The surface this nanobody covers on its target, a methyltransferase type 11 domain-containing protein, runs from a helical stretch near the N-terminus, across a patch rich in histidines and aromatic residues, to charged segments near the C-terminus. None of these binders has been made or assayed; structures and binding effects alike are computed.

Target sequence: MPARTAYHDDLGDHFARHAADSPYNAYVDRPAMLDLAGDVTGAKILDVGCGAGHYTAELLDRGAEVVGVDGSAALIRHARARTGGRADLRLHDLEEPLDLPDGAFDGALCALVLHHITRRAQLLGELRRVLRPGGWLLISTTHPTADWVHFGDSYFTDEWVDLPVGGPLSIHYQRATLEMFLTEVLSAGFVLERLIEPVPVPSLREVDPAAYEKLTRRPSFVGVRLLRL

Starting nanobody: EVQLVESGGGLVQPGGSLRLSCAASGFKLYAYDISWVRQAPGKGLEWIGRIDADGILDYNPSLESLVTISRDNSKNTLYLQMNSLRAEDTATYYCARHVEFAPFEFSKFLYWGQGTTVTVSS

Predicted structure:
Amino acid sequence: MPARTAYHDDLGDHFARHAADSPYNAYVDRPAMLDLAGDVTGAKILDVGCGAGHYTAELLDRGAEVVGVDGSAALIRHARARTGGRADLRLHDLEEPLDLPDGAFDGALCALVLHHITRRAQLLGELRRVLRPGGWLLISTTHPTADWVHFGDSYFTDEWVDLPVGGPLSIHYQRATLEMFLTEVLSAGFVLERLIEPVPVPSLREVDPAAYEKLTRRPSFVGVRLLRL
Amino acid sequence: EVQLVESGGGLVQPGGSLRLSCAASGFKLYAYDISWVRQAPGKGLEWIGRIDADGILDYNPSLESLVTISRDNSKNTLYLQMNSLRAEDTATYYCARHVEFAPFEFSKFLYWGQGTTVTVSS
């Protein structure tokens, strides 16, 4: 294994953030979340943590007006190239309040982002503020039951953990039980409309047969559709 | 069953060029973000660059003028072209499949090849 680097946290974070479009995203989370969004024709949608713009591009192709925000300048550059100027893409630190008007959006998507956010209650409050009454919020995150066997013998922990990714590199994130996750989103003033536990689309089998076999049998992600009343 | 095997290292003189290969098996390379990283003797890990599933490249700014990443999907192989090599480019070079956000997947995302050693010396 490689020894640790003097730039470990910056390089590790950069390395981990750029893993956002894997087959687990493309063949599991993204199809499921886009299906959960329903008909978005004519809707104004916020893509929270838009990354390299894969969800944004799909939403645009489905007739939505999209504003995307992400904390990575590199990812925003890729997103601008992917969307060809058809979306309003902004560099924004998600740990800071959103610079967006009250009630401006019909819907928001926060796919595979929330588990990296420290100020989750603040972000959820901002998402409620920028959605119109009756607007929807989609969140996907790691399934709470998917990781506990790798970090110990108890599901009932909410501690911060470090995921080794090679040599001195690691990812720092907070584990959450299903109760913790749902309590946070409901406490922000949302009503739960639907919960999904995605499985891969069949085409993953050619791309990565081992991942397909695993993800058809084991939890990976959880998605929720929430309503602002 | 997931494997990454680097090759193409060796001794090269300063100012020379070298192309490294990373052969993948057990998965389609084009479906993942794949990075090149290196470790000089006695130093930490340094990220070189990556290619994403759409073929978009991203480089460490300090190395961008010296390296080129490319992919041949028919051979399921990633390449690192290095030019104008210097003594400080002496390192073991690895390709690595990126970490997923889901912790249950982390064991799959620790795949590094065994590395290939590049020595830049007169």

Numbering is sequential along each chain, with no antibody scheme. Each candidate is compared with the incumbent, the best design so far.

### Candidate 1: position 33

The first swap is glutamate in place of Asp33, a CDR1 residue that grazes the target from His18 to Asp21. The predicted classification is affinity-neutral, so the starting design stays. Glu33 rests on target Ala19 and hydrogen-bonds to the Ala20 backbone, but the extra reach apparently buys little.

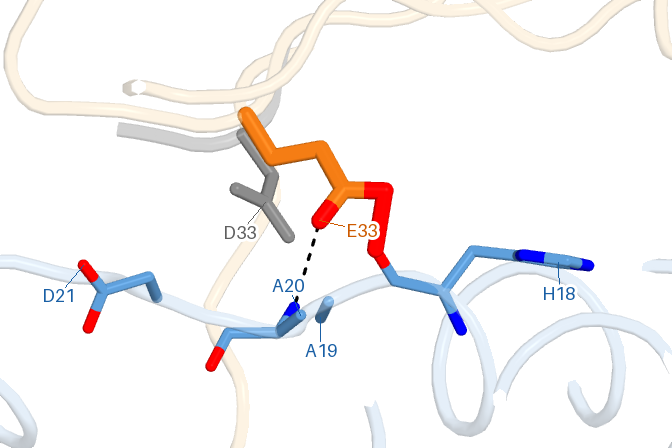
Glutamate (orange) in place of Asp33 (gray), with target His18, Ala19, Ala20 and Asp21 in blue. Dashes in these pictures mark polar contacts in a single prediction; only those that persist from model to model count as bonds in the text.

### Candidate 2: position 50

Glutamine goes in place of Arg50, which in CDR2 lies against target His18 and hydrogen-bonds to His78. With this swap, predicted affinity stays about put, as does the incumbent. Gln50 loses those contacts and only skims target His14, suggesting that the arginine contributes little overall.

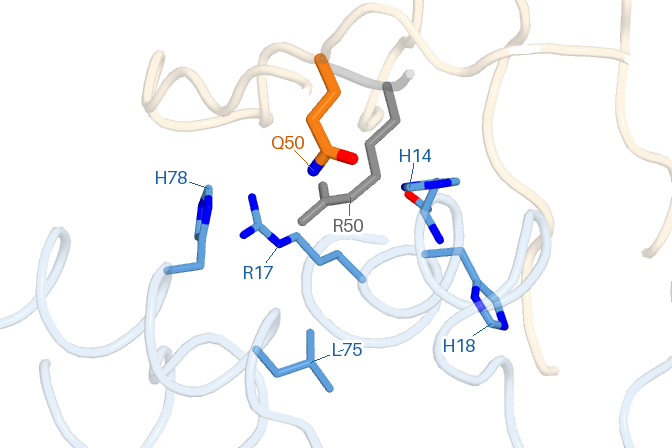
Glutamine in place of Arg50, near target His14, His18 and His78.

### Candidate 3: positions 100 and 105

This CDR3 pair is leucine in place of Glu100 and lysine in place of Glu105. Glu100 touches target Ser22 and Tyr24, while Glu105 hydrogen-bonds to Tyr24 and forms a salt bridge with Lys214. Relative to the incumbent, the pair is predicted to harm binding and is dropped. No reliable pose emerges. Repulsion between the new lysine and target Lys214 is plausible, though untested in isolation.

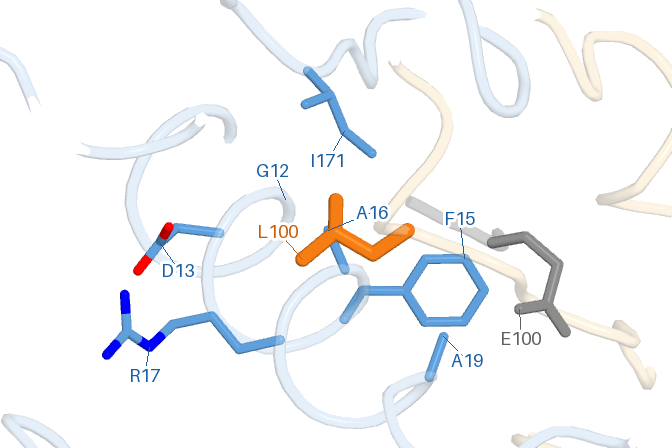
Leucine in place of Glu100, overlaid on the earlier pose near target Phe15, Ala16 and Ala19.

### Candidate 4: positions 100 and 104

Leucine in place of Glu100 returns, now with serine in place of Phe104, whose ring meets target Ala146, Lys214, Leu215 and Ser220. The candidate is predicted to be affinity-neutral and is not kept. Leu100 contacts target Ala19, and Ser104 makes only glancing contact. Unless the swaps offset each other, neither original side chain seems essential here.

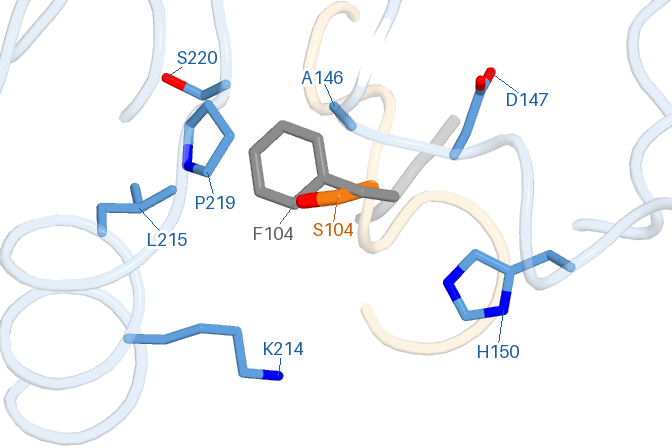
Serine in place of Phe104, with target Ala146, Lys214, Leu215 and Ser220.

### Candidate 5: positions 50 and 102

Serine goes in place of Arg50, the partner of target His18 and His78, and valine in place of Ala102, which has no stable contact. Affinity is expected to hold about level, leaving the incumbent unchanged. Ser50 makes no lasting contact, Val102 meets target Tyr24, and binder Phe101 trades target His115 and His116 for Leu163. Gains and losses may cancel.

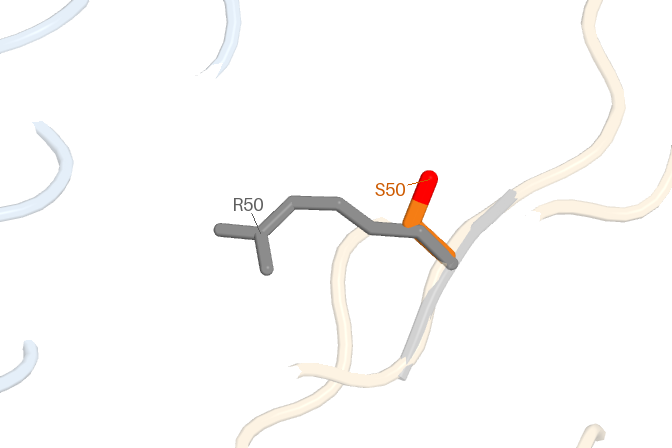
Serine in place of Arg50, with the old binder overlaid on the new pose and no target residue close enough to draw.

### Candidate 6: positions 35 and 98

Next come tyrosine in place of Ser35 and aspartate in place of His98; both original residues lean on target Phe15. The combination is predicted to be detrimental to binding and is set aside. There is no trustworthy pose to inspect, but either extra bulk or a negative charge beside that hydrophobic ring could be responsible.

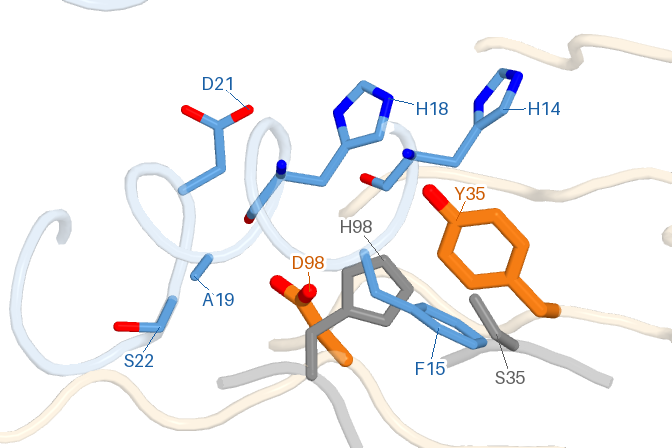
Aspartate in place of His98 and tyrosine in place of Ser35, near target His14, Phe15 and His18.

### Candidate 7: position 104

Histidine goes in place of Phe104, the ring lying against target Ala146, Lys214, Leu215 and Ser220. The prediction classes it as affinity-neutral, so phenylalanine remains. His104 keeps most of those neighbours, exchanging Ala146 for Arg218. A smaller, more polar ring seems to suit this partly charged surface about equally well.

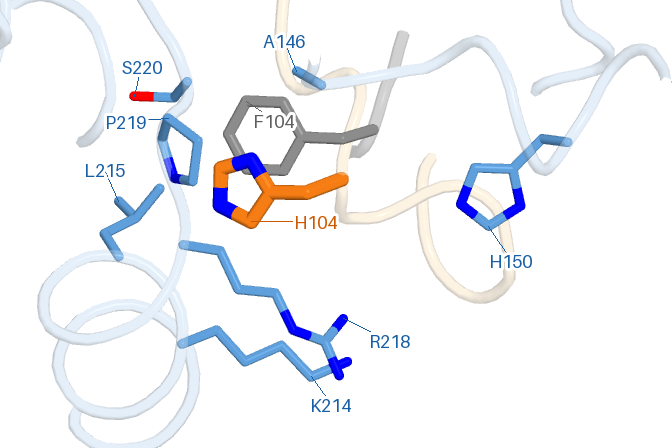
Histidine in place of Phe104, with target Lys214, Leu215, Arg218 and Ser220.

### Candidate 8: position 101

Here the swap is asparagine in place of Phe101, a CDR3 residue resting on target His115 and His116. Affinity is predicted to increase, and this becomes the incumbent. Asn101 hydrogen-bonds to those histidines and nestles against target Leu112 and Phe221. The likely reason is that an amide, being both donor and acceptor, satisfies histidine nitrogens as a phenyl ring cannot. Elsewhere, binder Asp58 loses its salt bridge to target Arg77.

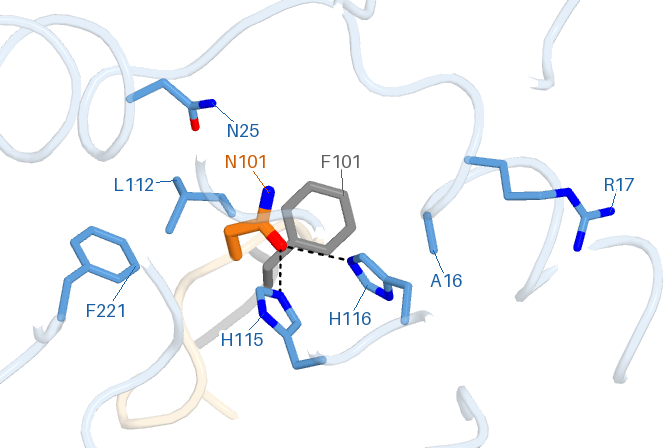
Asparagine in place of Phe101, among target Leu112, His115, His116 and Phe221.

### Candidate 9: position 58

Isoleucine goes in place of Asp58, a CDR2 residue that now only brushes target His78. Against the Asn101 incumbent, the swap is expected to weaken binding and is discarded. Ile58 does settle against His78, so the contacts do not readily explain the result. A hydrophobic group may simply be ill suited to this polar spot.

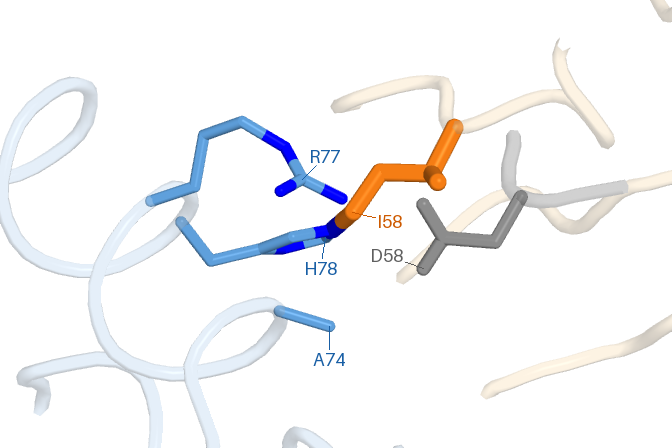
Isoleucine in place of Asp58, near target Ala74, Arg77 and His78.

### Candidate 10: position 106

This candidate has glycine in place of Phe106, whose ring lies on target Asp147, Phe151 and Leu163. It is computed to be affinity-reducing, and Phe106 is retained. Gly106 holds no persistent contact. Losing the ring probably leaves hydrophobic surface uncovered, and glycine may also loosen CDR3.

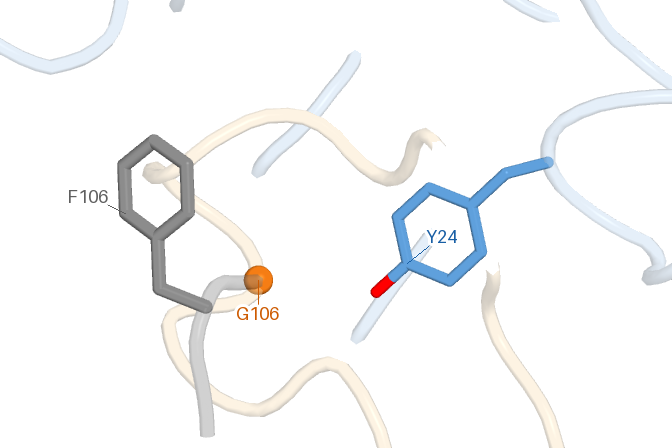
Glycine in place of Phe106, with target Tyr24 and the old binder overlaid on the new pose.

### Candidate 11: positions 53 and 104

Serine goes in place of Ala53, which has no regular target partner, and tyrosine in place of Phe104, currently against target Tyr24, Lys214, Leu215 and Ser220. With these swaps, predicted affinity rises, and both join the incumbent. Ser53 only grazes target Asp21. Tyr104 spreads across target Ala146, Val149, Lys214, Leu215, Arg218 and Pro219, and hydrogen-bonds to the Pro219 backbone. A ring that also offers a hydroxyl is an attractive explanation, but neither swap is tested alone.

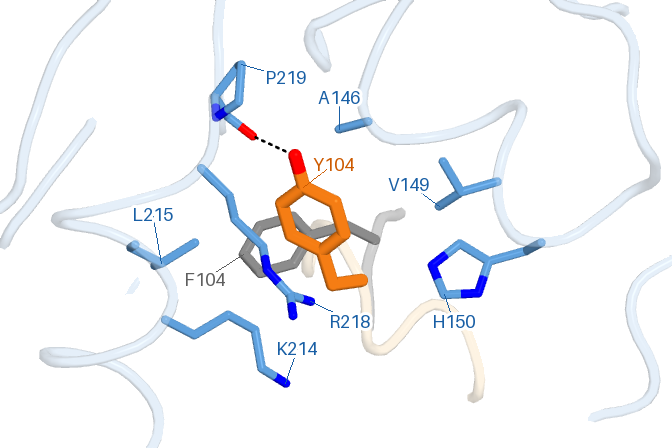
Tyrosine in place of Phe104, with target Ala146, Val149, Leu215 and Pro219.

### Candidate 12: position 105

The swap is glycine in place of Glu105, the salt-bridge partner of target Lys214. Relative to the incumbent, it is predicted to be detrimental to binding and is not adopted. Gly105 merely skims target Ala146 and Asp147, while binder Pro103 and Tyr104 lose contact with target Phe221 and Ala146, respectively. In this background, nothing seems to make up for the missing charge pair.

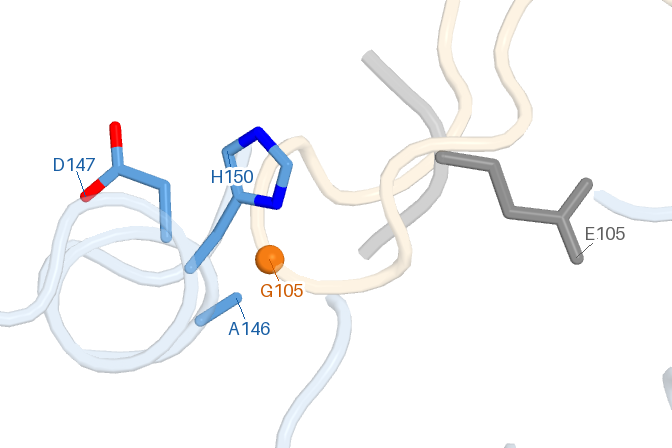
Glycine in place of Glu105, near target Ala146, Asp147 and His150, with the old binder overlaid on the new pose.

### Candidate 13: positions 28 and 105

Isoleucine in place of Lys28 accompanies glycine in place of Glu105. Lys28, in CDR1, lies against target Val207, their backbones hydrogen-bonded, while Glu105 pairs with target Lys214. The prediction is strongly affinity-reducing, and the incumbent stands. No dependable pose is found. The drop exceeds that for Gly105 alone, which suggests an added cost from disturbing the Val207 contact.

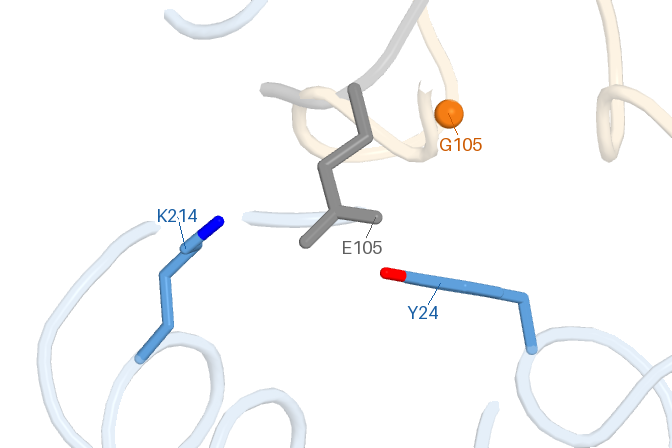
Glycine in place of Glu105, overlaid on the earlier pose beside target Tyr24 and Lys214.

### Candidate 14: positions 27 and 102

Methionine goes in place of Phe27, which touches target Asp208, and phenylalanine in place of Ala102, now against target Tyr24. Affinity is expected to fall sharply, so neither is kept. Met27 makes only faint contact. Phe102 reaches target Tyr24, Leu112, Thr142 and Phe221, but the pose moves and binder Asn101 loses its packing against Leu112. The big ring may crowd its neighbour out, although the CDR1 swap could also be to blame.

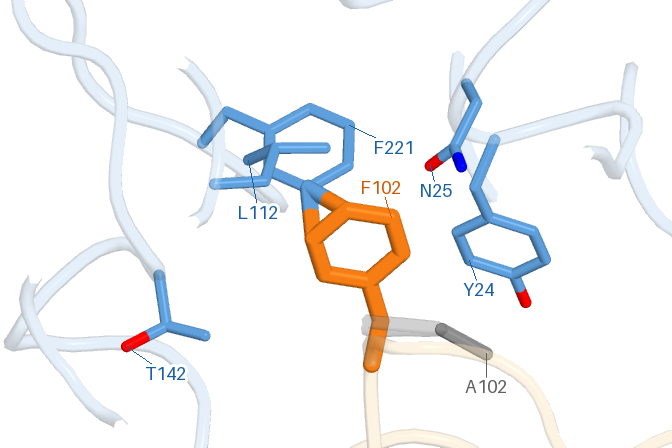
Phenylalanine in place of Ala102, among target Tyr24, Leu112, Thr142 and Phe221.

### Candidate 15: positions 99 and 109

This pair is isoleucine in place of Val99, which brushes target Ser22, and valine in place of Phe109, which sits on target Val165. It is predicted to bind less well than the incumbent and is left behind. Ile99 finds no stable partner, while Val109 still meets Val165. The smaller side chain may cover that hydrophobic strand less fully, but the swaps cannot be separated.

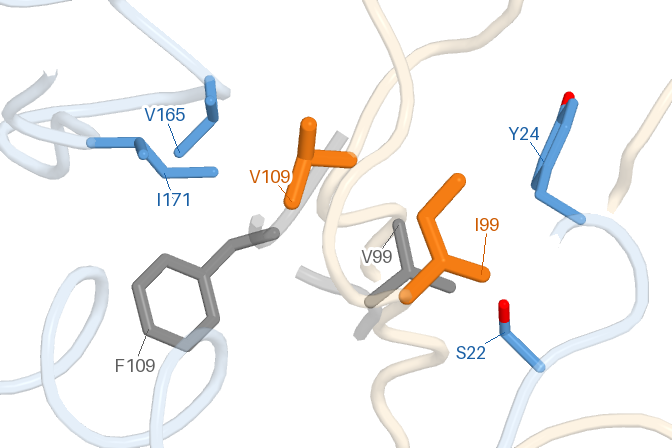
Valine in place of Phe109 and isoleucine in place of Val99, near target Ser22, Tyr24, Val165 and Ile171, with the old binder overlaid on the new pose.

### Candidate 16: position 28

Tyrosine goes in place of Lys28, the residue lying backbone to backbone with target Val207. The computed classification is strongly affinity-reducing, so lysine stays. Without a credible pose, the cause is uncertain. Since isoleucine also fares badly here, this position may need a slender, flexible side chain, or a positive charge near the target's acidic Glu206 and Asp208.

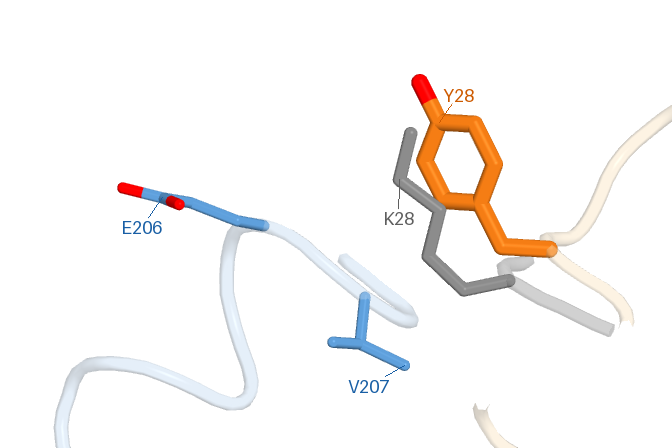
Tyrosine in place of Lys28, beside target Glu206 and Val207.

### Candidate 17: positions 50 and 105

Histidine goes in place of Arg50, and glycine in place of Glu105. Arg50 now leans on target His18 and hydrogen-bonds to its backbone, while Glu105 pairs with target Lys214. With both swaps, affinity is predicted to increase, and the candidate becomes the incumbent.

Neither new residue does more than graze the target, but the pose shifts. Binder Glu100 gains target Ala16, and Tyr104 leaves target Ala146, settling against Thr142 with a backbone hydrogen bond. Glycine's flexibility may allow CDR3 to reseat once the arginine lets go. Gly105 alone is unfavorable in the same background, so His50 matters here, though its effect on its own is unknown.

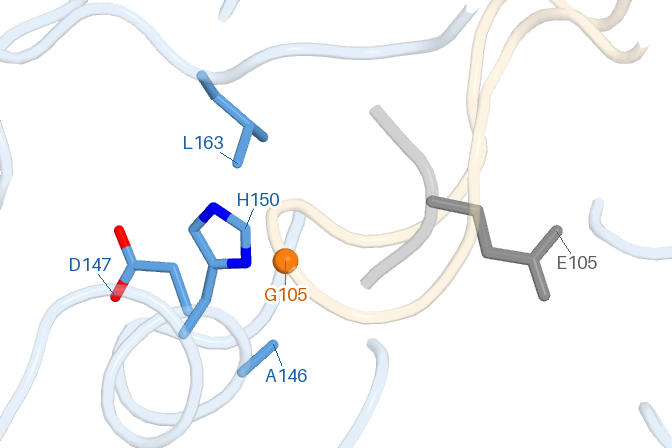
Glycine in place of Glu105, near target Ala146, Asp147, His150 and Leu163, with the old binder overlaid on the new pose.

### The resulting design

Candidate 17 is the best overall, carrying His50, Ser53, Asn101, Tyr104 and Gly105. It is predicted to bind far better than the start, with moderate confidence in the modelled interface.

Final nanobody: EVQLVESGGGLVQPGGSLRLSCAASGFKLYAYDISWVRQAPGKGLEWIGHIDSDGILDYNPSLESLVTISRDNSKNTLYLQMNSLRAEDTATYYCARHVENAPYGFSKFLYWGQGTTVTVSS

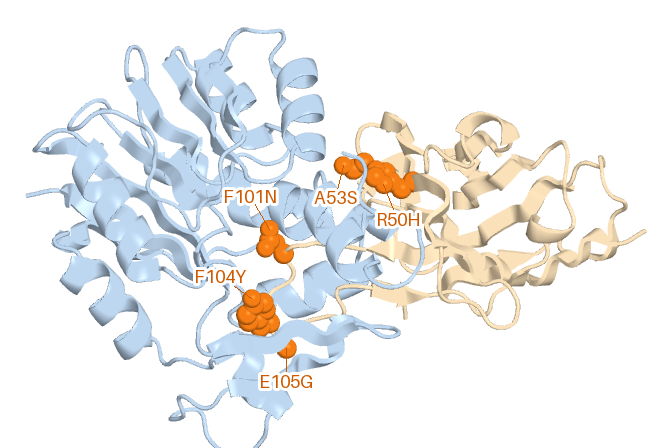
The final complex, with the target pale blue, the binder pale orange and side chains that differ from the start as orange spheres.

The predictions favor a CDR3 that pairs polar recognition with aromatic packing. The clearest preference is a small amide at binder position 101, hydrogen-bonding to target His115 and His116. In the final pose, Tyr104 lies against target Thr142, Leu163 and Tyr173, Phe106 has moved onto the patch around target Lys214 and Leu215, and Phe109 and Leu110 form backbone hydrogen bonds with target Val165. Position 104 tolerates several side chains early on, whereas stripping the ring from 106 is costly.

They also favor keeping binder Lys28 against target Val207, where binder Tyr32 and Arg97 engage the adjacent Asp208. Position 50 does not need arginine, and glycine at 105 is favored only alongside His50; otherwise, glutamate is preferred there.

The swaps to avoid, on these predictions, are tyrosine or isoleucine at 28, isoleucine at 58 and glycine at 106. The binder pairs Leu100 with Lys105, Tyr35 with Asp98, Met27 with Phe102, and Ile99 with Val109 are also disfavored, although the blame within each pair remains uncertain.